# Side-chain replacements in a minibinder against a MaoC-like protein

A loop glutamine stood out at this site on a bacterial MaoC-like domain-containing protein: the starting binder both packed against it and hydrogen-bonded to its backbone. The binder, a 70-residue minibinder, laid two helices across that loop and the neighbouring strands.

Target sequence: MTSGIPLKDRCYEDFSIGESFVLGSVEMHEEEMLAFSTQFDPQRFHIDPEAASTTMYGGLIASGWHTGSLMMRLSAEGFLGEHCLGAAGLSELSWPSPVRAGDVLTLRVEILAMRESGSRPNIGFIELANEMINQNDEVALRTVGTMLIARKDS

Starting binder: DEERQRRKLELMELVAAEAKEILAKPDLDPREYDQARGLIKFLEKMAKNDPGNPEFAAIYEEVAELLAKR

Predicted starting complex, target first:
């Protein structure tokens, strides 16, 4: 029953600890990296390829927040549906590997833990590990966070 | 080495399974086509990064052929 329900239609009871899902991939394009960073993270190694080449990165890299925004887009498109009620926060956030133009990042999500709300009987909490993984099997972004999700009616 | 190759193969199989699930739908809207193409691009790059591993190329080629039929 639970394995046949599309991810975006699932309620709390439709998930199991240890399940994992691939939610999609994005290719990193320099023009989009520059546009994001010029607006949100205008450090030289994110906005100026020549300056970036003289840094420890050796060239332009994406803002970590750009990678995080792409993770959220893939999650919203493939995973977070009508029964997702919001988020309770992140317990982990890291960028273990830099992201460069031409990289392709795939989002993989794993269910780490689940618990019911003691004070709100219609709400469950699901702790998720999210990883954006590049074409070399290197983690570019890891988060651990908690999703609030509706429990089934009745 | 062998453990790293095993992890890469597992990842490729998961990505291929997701792409196949999308491509199995009777109708694909433009967003779904883009999702499948992104997953296939990931497979292509992983296979190119490991040219001595025929399993990686086989996984990529199988899914690329499914897309080509749509």
């Amino acid at each position: 029953m639970t394995s046949g329900i599309p991810l975006k239609d699932r309620c709390y009871e439709d998930f199991s600890i240890g399940e994992s899902f691939v939610l999609g991939s994005v290719e990193m394009h320099e023009e989009e990296m520059l546009a994001f960073s010029t607006q949100f993270d205008p450090q030289r190694f994110h906005i100026d390829p020549e300056a970036a080449s003289t840094t420890m990165y050796g060239g332009l890299i994406a803002s970590g927040w750009h990678t995080g925004s792409l993770m959220m887009r893939l999650s919203a498109e493939g995973f977070l549906g009508e029964h997702c009620l919001g988020a309770a926060g992140l317990s982990e956030l890291s960028w273990p590997s830099p992201v460069r133009a031409g990289d392709v990042l795939t989002l993989r999500v794993e269910i780490l833990a689940m618990r019911e709300s003691g004070s709100r009987p219609n709400i469950g909490f699901i702790e998720l590990a999210n990883e954006m993984i590049n074409q070399n099997d290197e983690v570019a972004l890891r988060t651990v966070g908690t999703m609030l999700i509706a429990r089934k009616d009745s | 080495d062998e453990e790293r190759q095993r992890r890469k193969l597992e990842l490729m199989e998961l990505v291929a399974a997701e792409a196949k699930e999308i491509l199995a739908k009777p109708d694909l809207d433009p967003r779904e086509y883009d999702q499948a193409r992104g997953l296939i691009k990931f497979l292509e790059k992983m296979a190119k990064n490991d040219p001595g591993n025929p399993e990686f190329a086989a996984i990529y080629e199988e899914v690329a052929e499914l897309l080509a039929k749509r």

All structures and effects on binding described here were computed, not measured. Each round modified the incumbent, the best design up to that point.

## Round 1: N49→T

N49→T, in the binder's second helix, was predicted to destabilize the complex severely. The asparagine had hydrogen-bonded to target N136 and to the backbone of Q135, the loop glutamine. The variant could not be placed reliably; threonine, shorter and branched, probably could not reach the same partners.

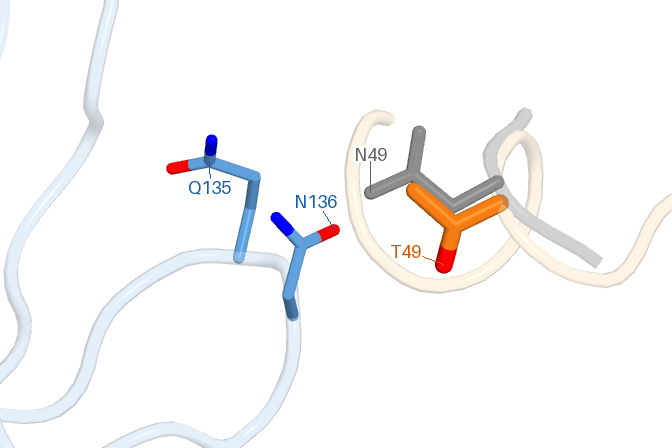
N49→T beside target Q135 and N136, with the old side chain gray, the new one orange and target residues blue. In every panel, a dashed line is a polar contact in that particular model; some don't hold up in repeat predictions, and the text doesn't count them.

## Round 2: R7→Y

Predicted affinity decreased sharply with R7→Y in the first helix. Arginine had formed a salt bridge with D137 in the target loop. No dependable binding mode emerged, plausibly because neutral tyrosine could not supply the complementary charge.

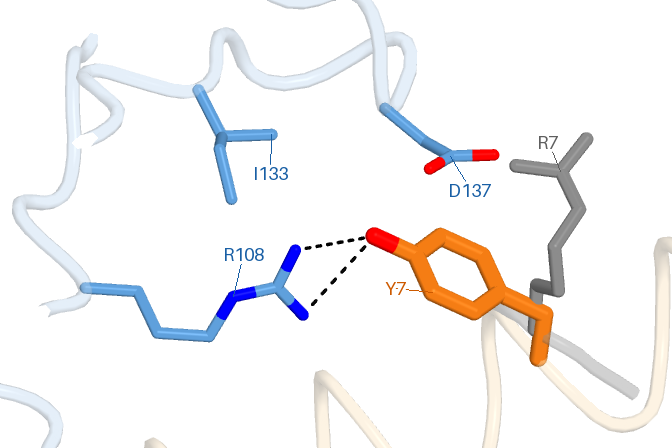
R7→Y with target R108, I133 and D137.

## Round 3: L14→M

L14→M, in the first helix, was predicted to strengthen binding and became the incumbent. Leucine had rested against target R108 alone. Methionine kept that contact and also reached the target strand at S20, F21 and V22. Its longer, unbranched chain apparently let it settle along a surface beyond leucine's reach.

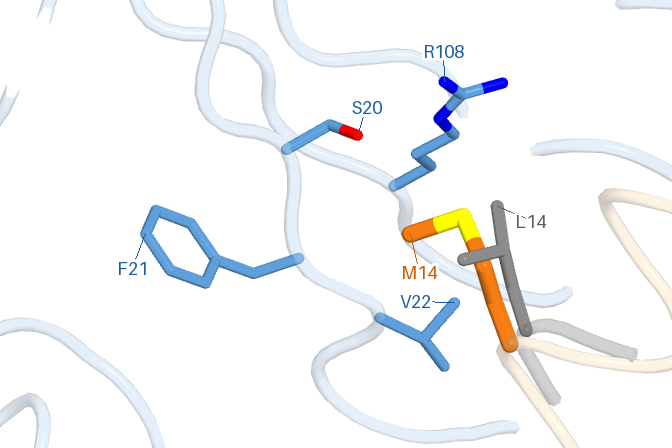
L14→M with target S20, F21, V22 and R108.

## Round 4: M14→W

M14→W ranked far worse than the new incumbent. It removed the methionine spanning target S20, F21, V22 and R108, and left the binder's placement uncertain. Taken with leucine, this suggested that the position rewarded flexible reach but could not accommodate a broad, rigid ring.

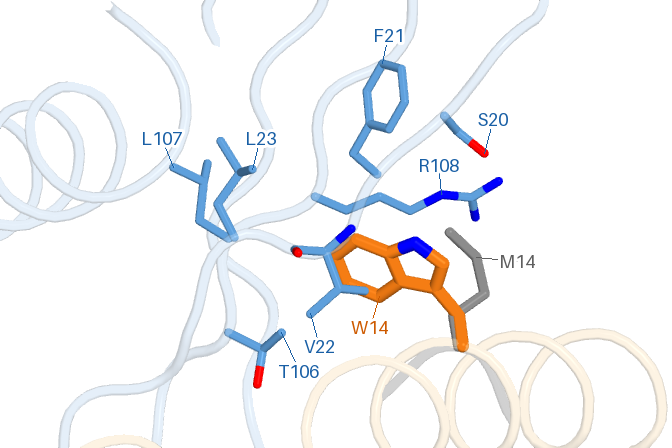
M14→W laid onto the earlier design's pose, with target S20, F21, V22, L23, T106, L107 and R108.

## Round 5: N49→Q

The replacement N49→Q was expected to hurt binding badly. Glutamine retained the amide that had bonded to target Q135 and N136, yet gave no trustworthy complex. Its extra methylene may have pushed the amide out of register. Together with threonine, it implied that both length and chemistry mattered.

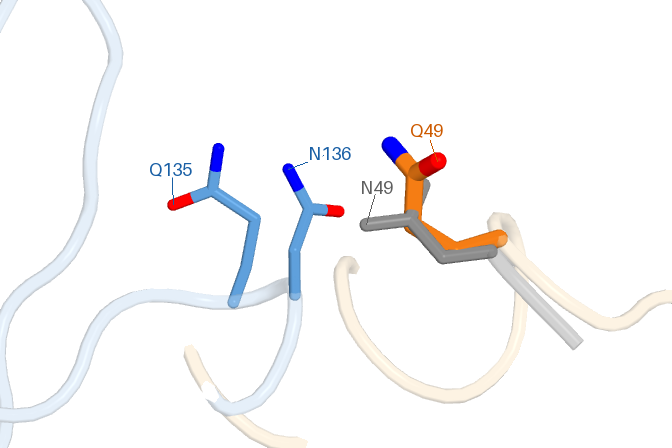
N49→Q beside target Q135 and N136.

## Round 6: F42→L

F42→L, in the second helix, was predicted to weaken binding greatly. The ring had lain across target V104, T106, N134 and Q135, bridging strands and loop. The variant's contacts were unresolved, but leucine, though hydrophobic, likely covered too little of this patch.

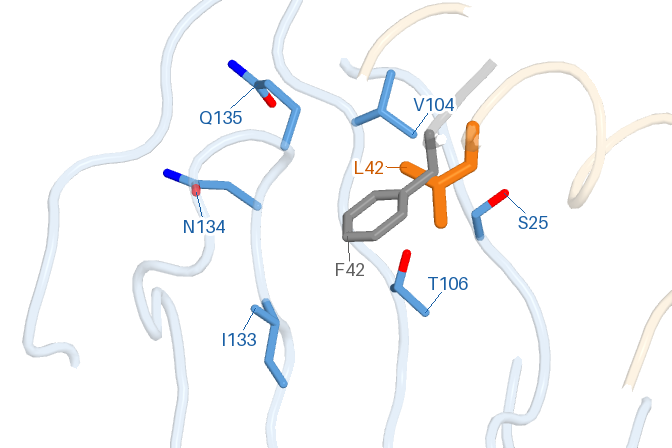
F42→L with target S25, V104, T106, I133, N134 and Q135.

## Round 7: M46→Q

A large decrease in predicted affinity followed M46→Q. From the second helix, methionine had leaned on target Q135 and D137; with glutamine, no clear docking was found. Polar residues also present carbon surfaces, and these may have suited a thioether better than an amide that is costly to strip of water.

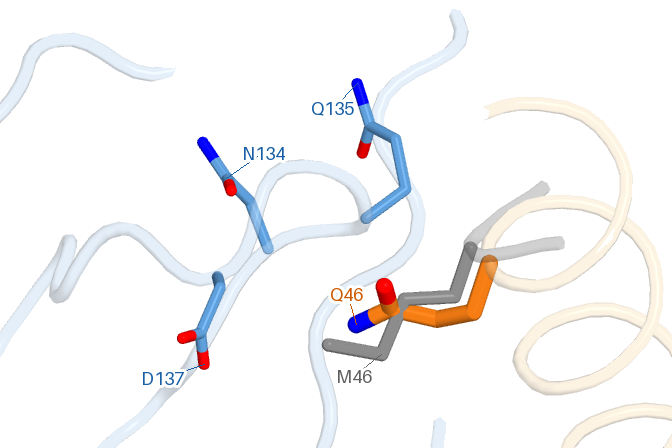
M46→Q with target N134, Q135 and D137.

## Round 8: K45→Y

K45→Y, in the second helix, was predicted to destabilize the complex strongly. Lysine had run along target V104 and Q135 and hydrogen-bonded to the backbone of G102. The variant had no reliable orientation, perhaps because a stiff ring could not follow the path of the slender lysine.

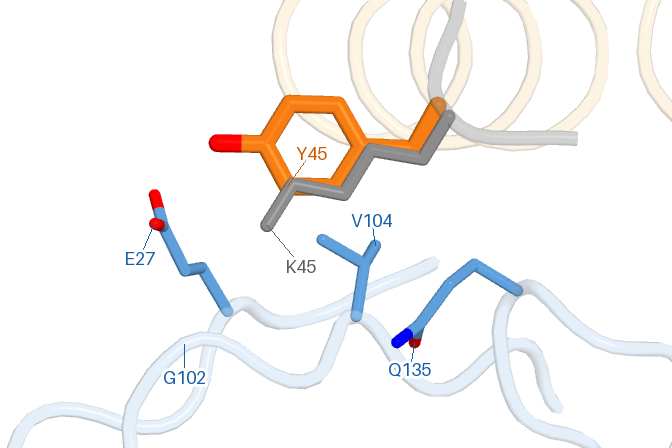
K45→Y with target E27, G102, V104 and Q135.

## Round 9: Q35→E

With Q35→E in the second helix, the design ranked far worse. Glutamine had only grazed target E77, so lost packing hardly explained the result. Repulsion between the new carboxylate and E77 was plausible, although the modelled complex was too uncertain to show it.

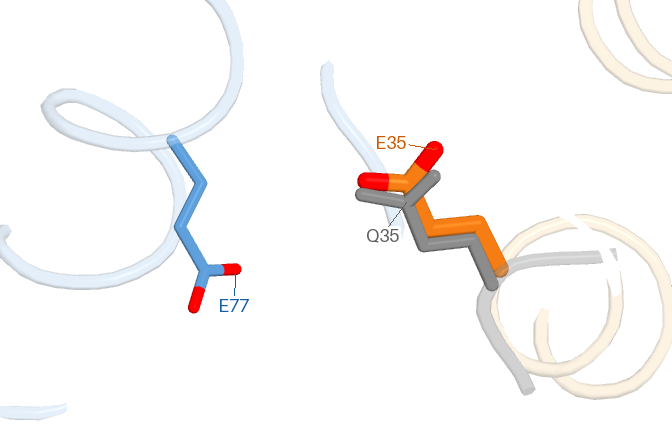
Q35→E near target E77.

## Round 10: R4→Q + V15→L

Together, R4→Q + V15→L were expected to hurt binding severely. In the incumbent's first helix, R4 only brushed target N136 and D137, while V15 sat against target V22. Leucine may have crowded that strand, or the lost charge may have mattered. With no credible pose and neither replacement tested alone, the cause stayed open.

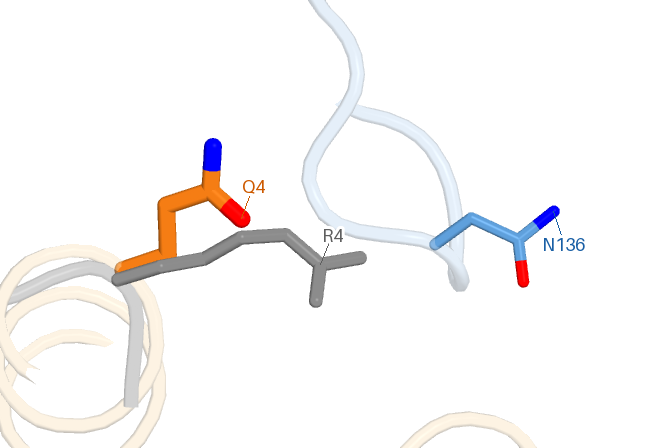
R4→Q laid onto the earlier design's pose, near target N136.

## Round 11: V15→N + F42→R

Predicted affinity fell steeply with V15→N + F42→R. Valine had met target V22, and phenylalanine the patch around target V104 and T106. The variant lacked a well-defined placement. Putting polar groups at both hydrophobic contacts was probably costly, though their shares could not be separated.

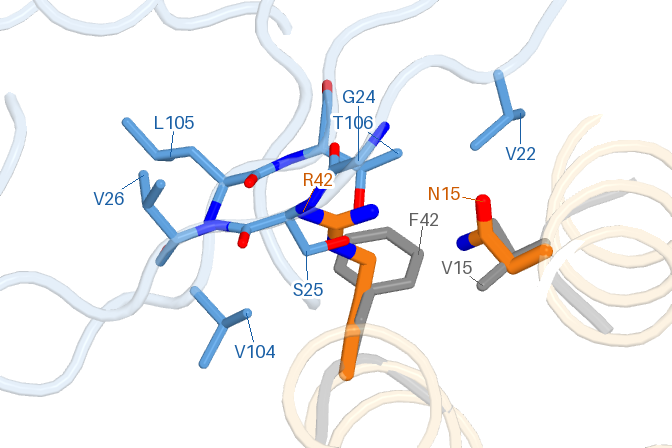
V15→N + F42→R laid onto the earlier design's pose, with target V22, G24, S25, V26, V104, L105 and T106.

## Round 12: G38→A

G38→A, in the second helix, was predicted to stabilize the complex and joined M14 in the incumbent. Glycine had made only glancing contact with target S25 and V104, whereas alanine packed against S25. The methyl group likely filled a small gap, and alanine's greater helix propensity may also have helped.

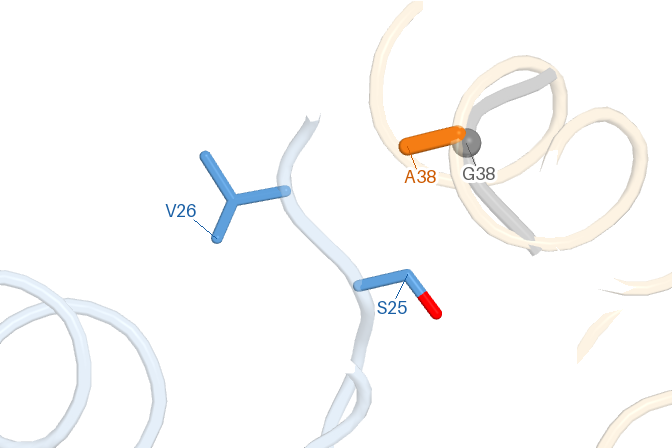
G38→A beside target S25 and V26.

## Round 13: F42→L

F42→L, now on the incumbent carrying A38, again ranked far worse. The ring's contacts with target V104, T106, N134 and Q135 gave way to an uncertain arrangement. Added packing one helical turn away evidently could not compensate for the smaller side chain.

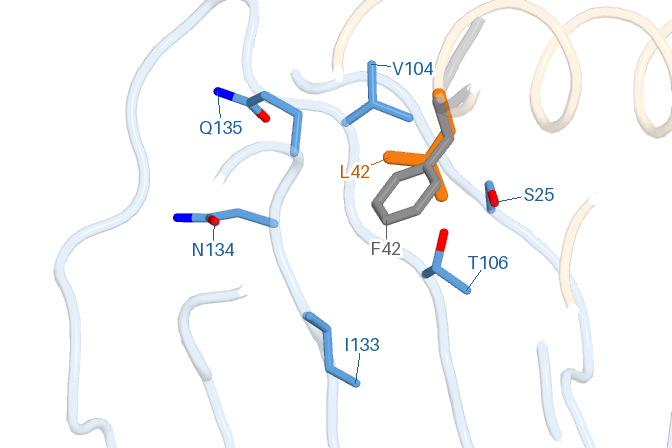
F42→L laid onto the earlier design's pose, with target S25, V104, T106, I133, N134 and Q135.

## Round 14: R4→N + F42→N

The pair R4→N + F42→N was predicted to weaken binding drastically. In this incumbent, binder R4 hydrogen-bonded to the backbone of target N136, and F42 covered its usual patch. No convincing complex was obtained. Losing the ring was the likelier cause, given the leucine results, but this round did not isolate it.

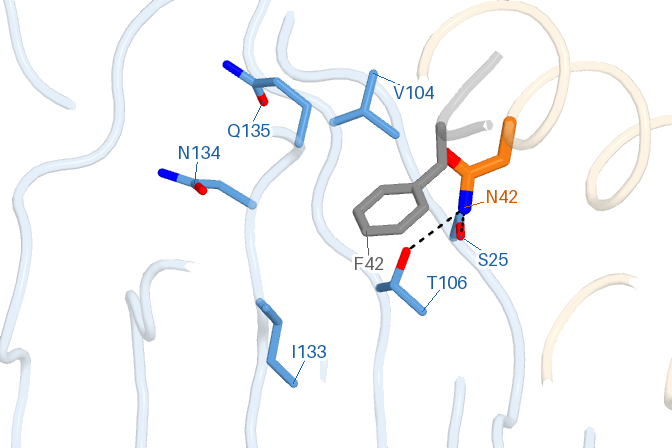
F42→N with target S25, V104, T106, I133, N134 and Q135.

## Round 15: R4→A + A38→N

R4→A + A38→N left predicted affinity essentially unchanged, and the incumbent stayed. Binder A4 lost the backbone hydrogen bond to target N136 and made no lasting contact. Binder N38 kept the packing against target S25 and added a hydrogen bond to its backbone. The loss and gain may have cancelled, or both may have mattered little.

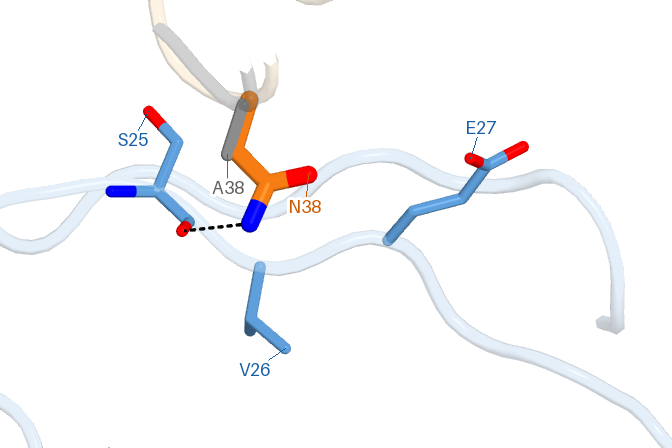
A38→N with target S25, V26 and E27.

## Round 16: E18→R + K41→L

Predicted affinity increased with E18→R + K41→L, and both replacements were kept. In the first helix, glutamate had scarcely reached target V22; arginine packed against it and hydrogen-bonded to the backbone of target L23. In the second helix, leucine gave up lysine's salt bridge to target E27 but packed against E27 and V104. Binder K45 also lost its bond to target G102. The new contacts apparently outweighed these losses, though neither replacement could be credited alone.

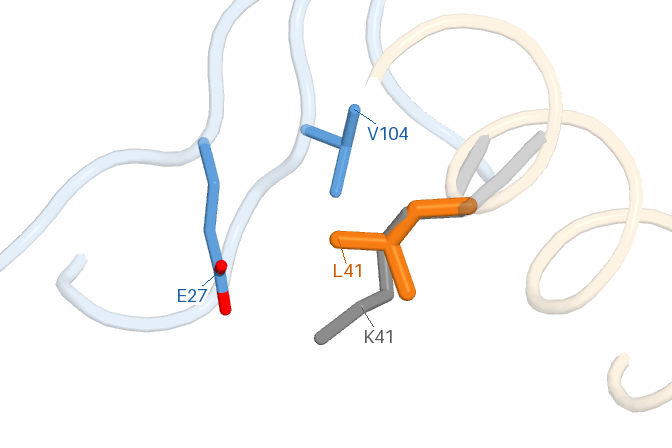
K41→L with target E27 and V104.

## The resulting design: L14→M + E18→R + G38→A + K41→L

The round 16 design was the best overall. It ranked far better than the start, and its interface, which also included a salt bridge from binder R31 to target E77, was predicted with confidence.

Final binder: DEERQRRKLELMEMVAARAKEILAKPDLDPREYDQARALILFLEKMAKNDPGNPEFAAIYEEVAELLAKR

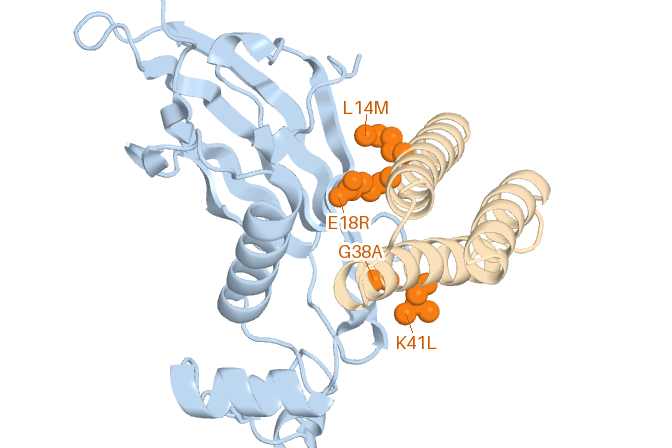
The final complex, with the target pale blue, the binder pale orange and side chains that differ from the start as orange spheres.

## What this target wanted from a binder

At the target loop, the predictions favored the binder's original residues: a short amide at 49 for Q135 and N136, a positive charge at 7 facing D137, methionine at 46 and a slender lysine at 45. They also favored an aromatic ring at 42, reaching from that loop to target V104 and T106.

Along the target strands, they favored closer packing, with flexible methionine at binder position 14 and alanine over glycine at 38. Arginine at 18, able to donate a hydrogen bond to the backbone, was favored jointly with leucine at 41. Binder V15 remained against target V22, though it was never varied alone.

The replacements to avoid, by these predictions, were bulky rings at binder positions 7, 14 and 45, a smaller side chain at 42, a polar amide at 46, a change of reach at 49, and a negative charge at 35 beside target E77.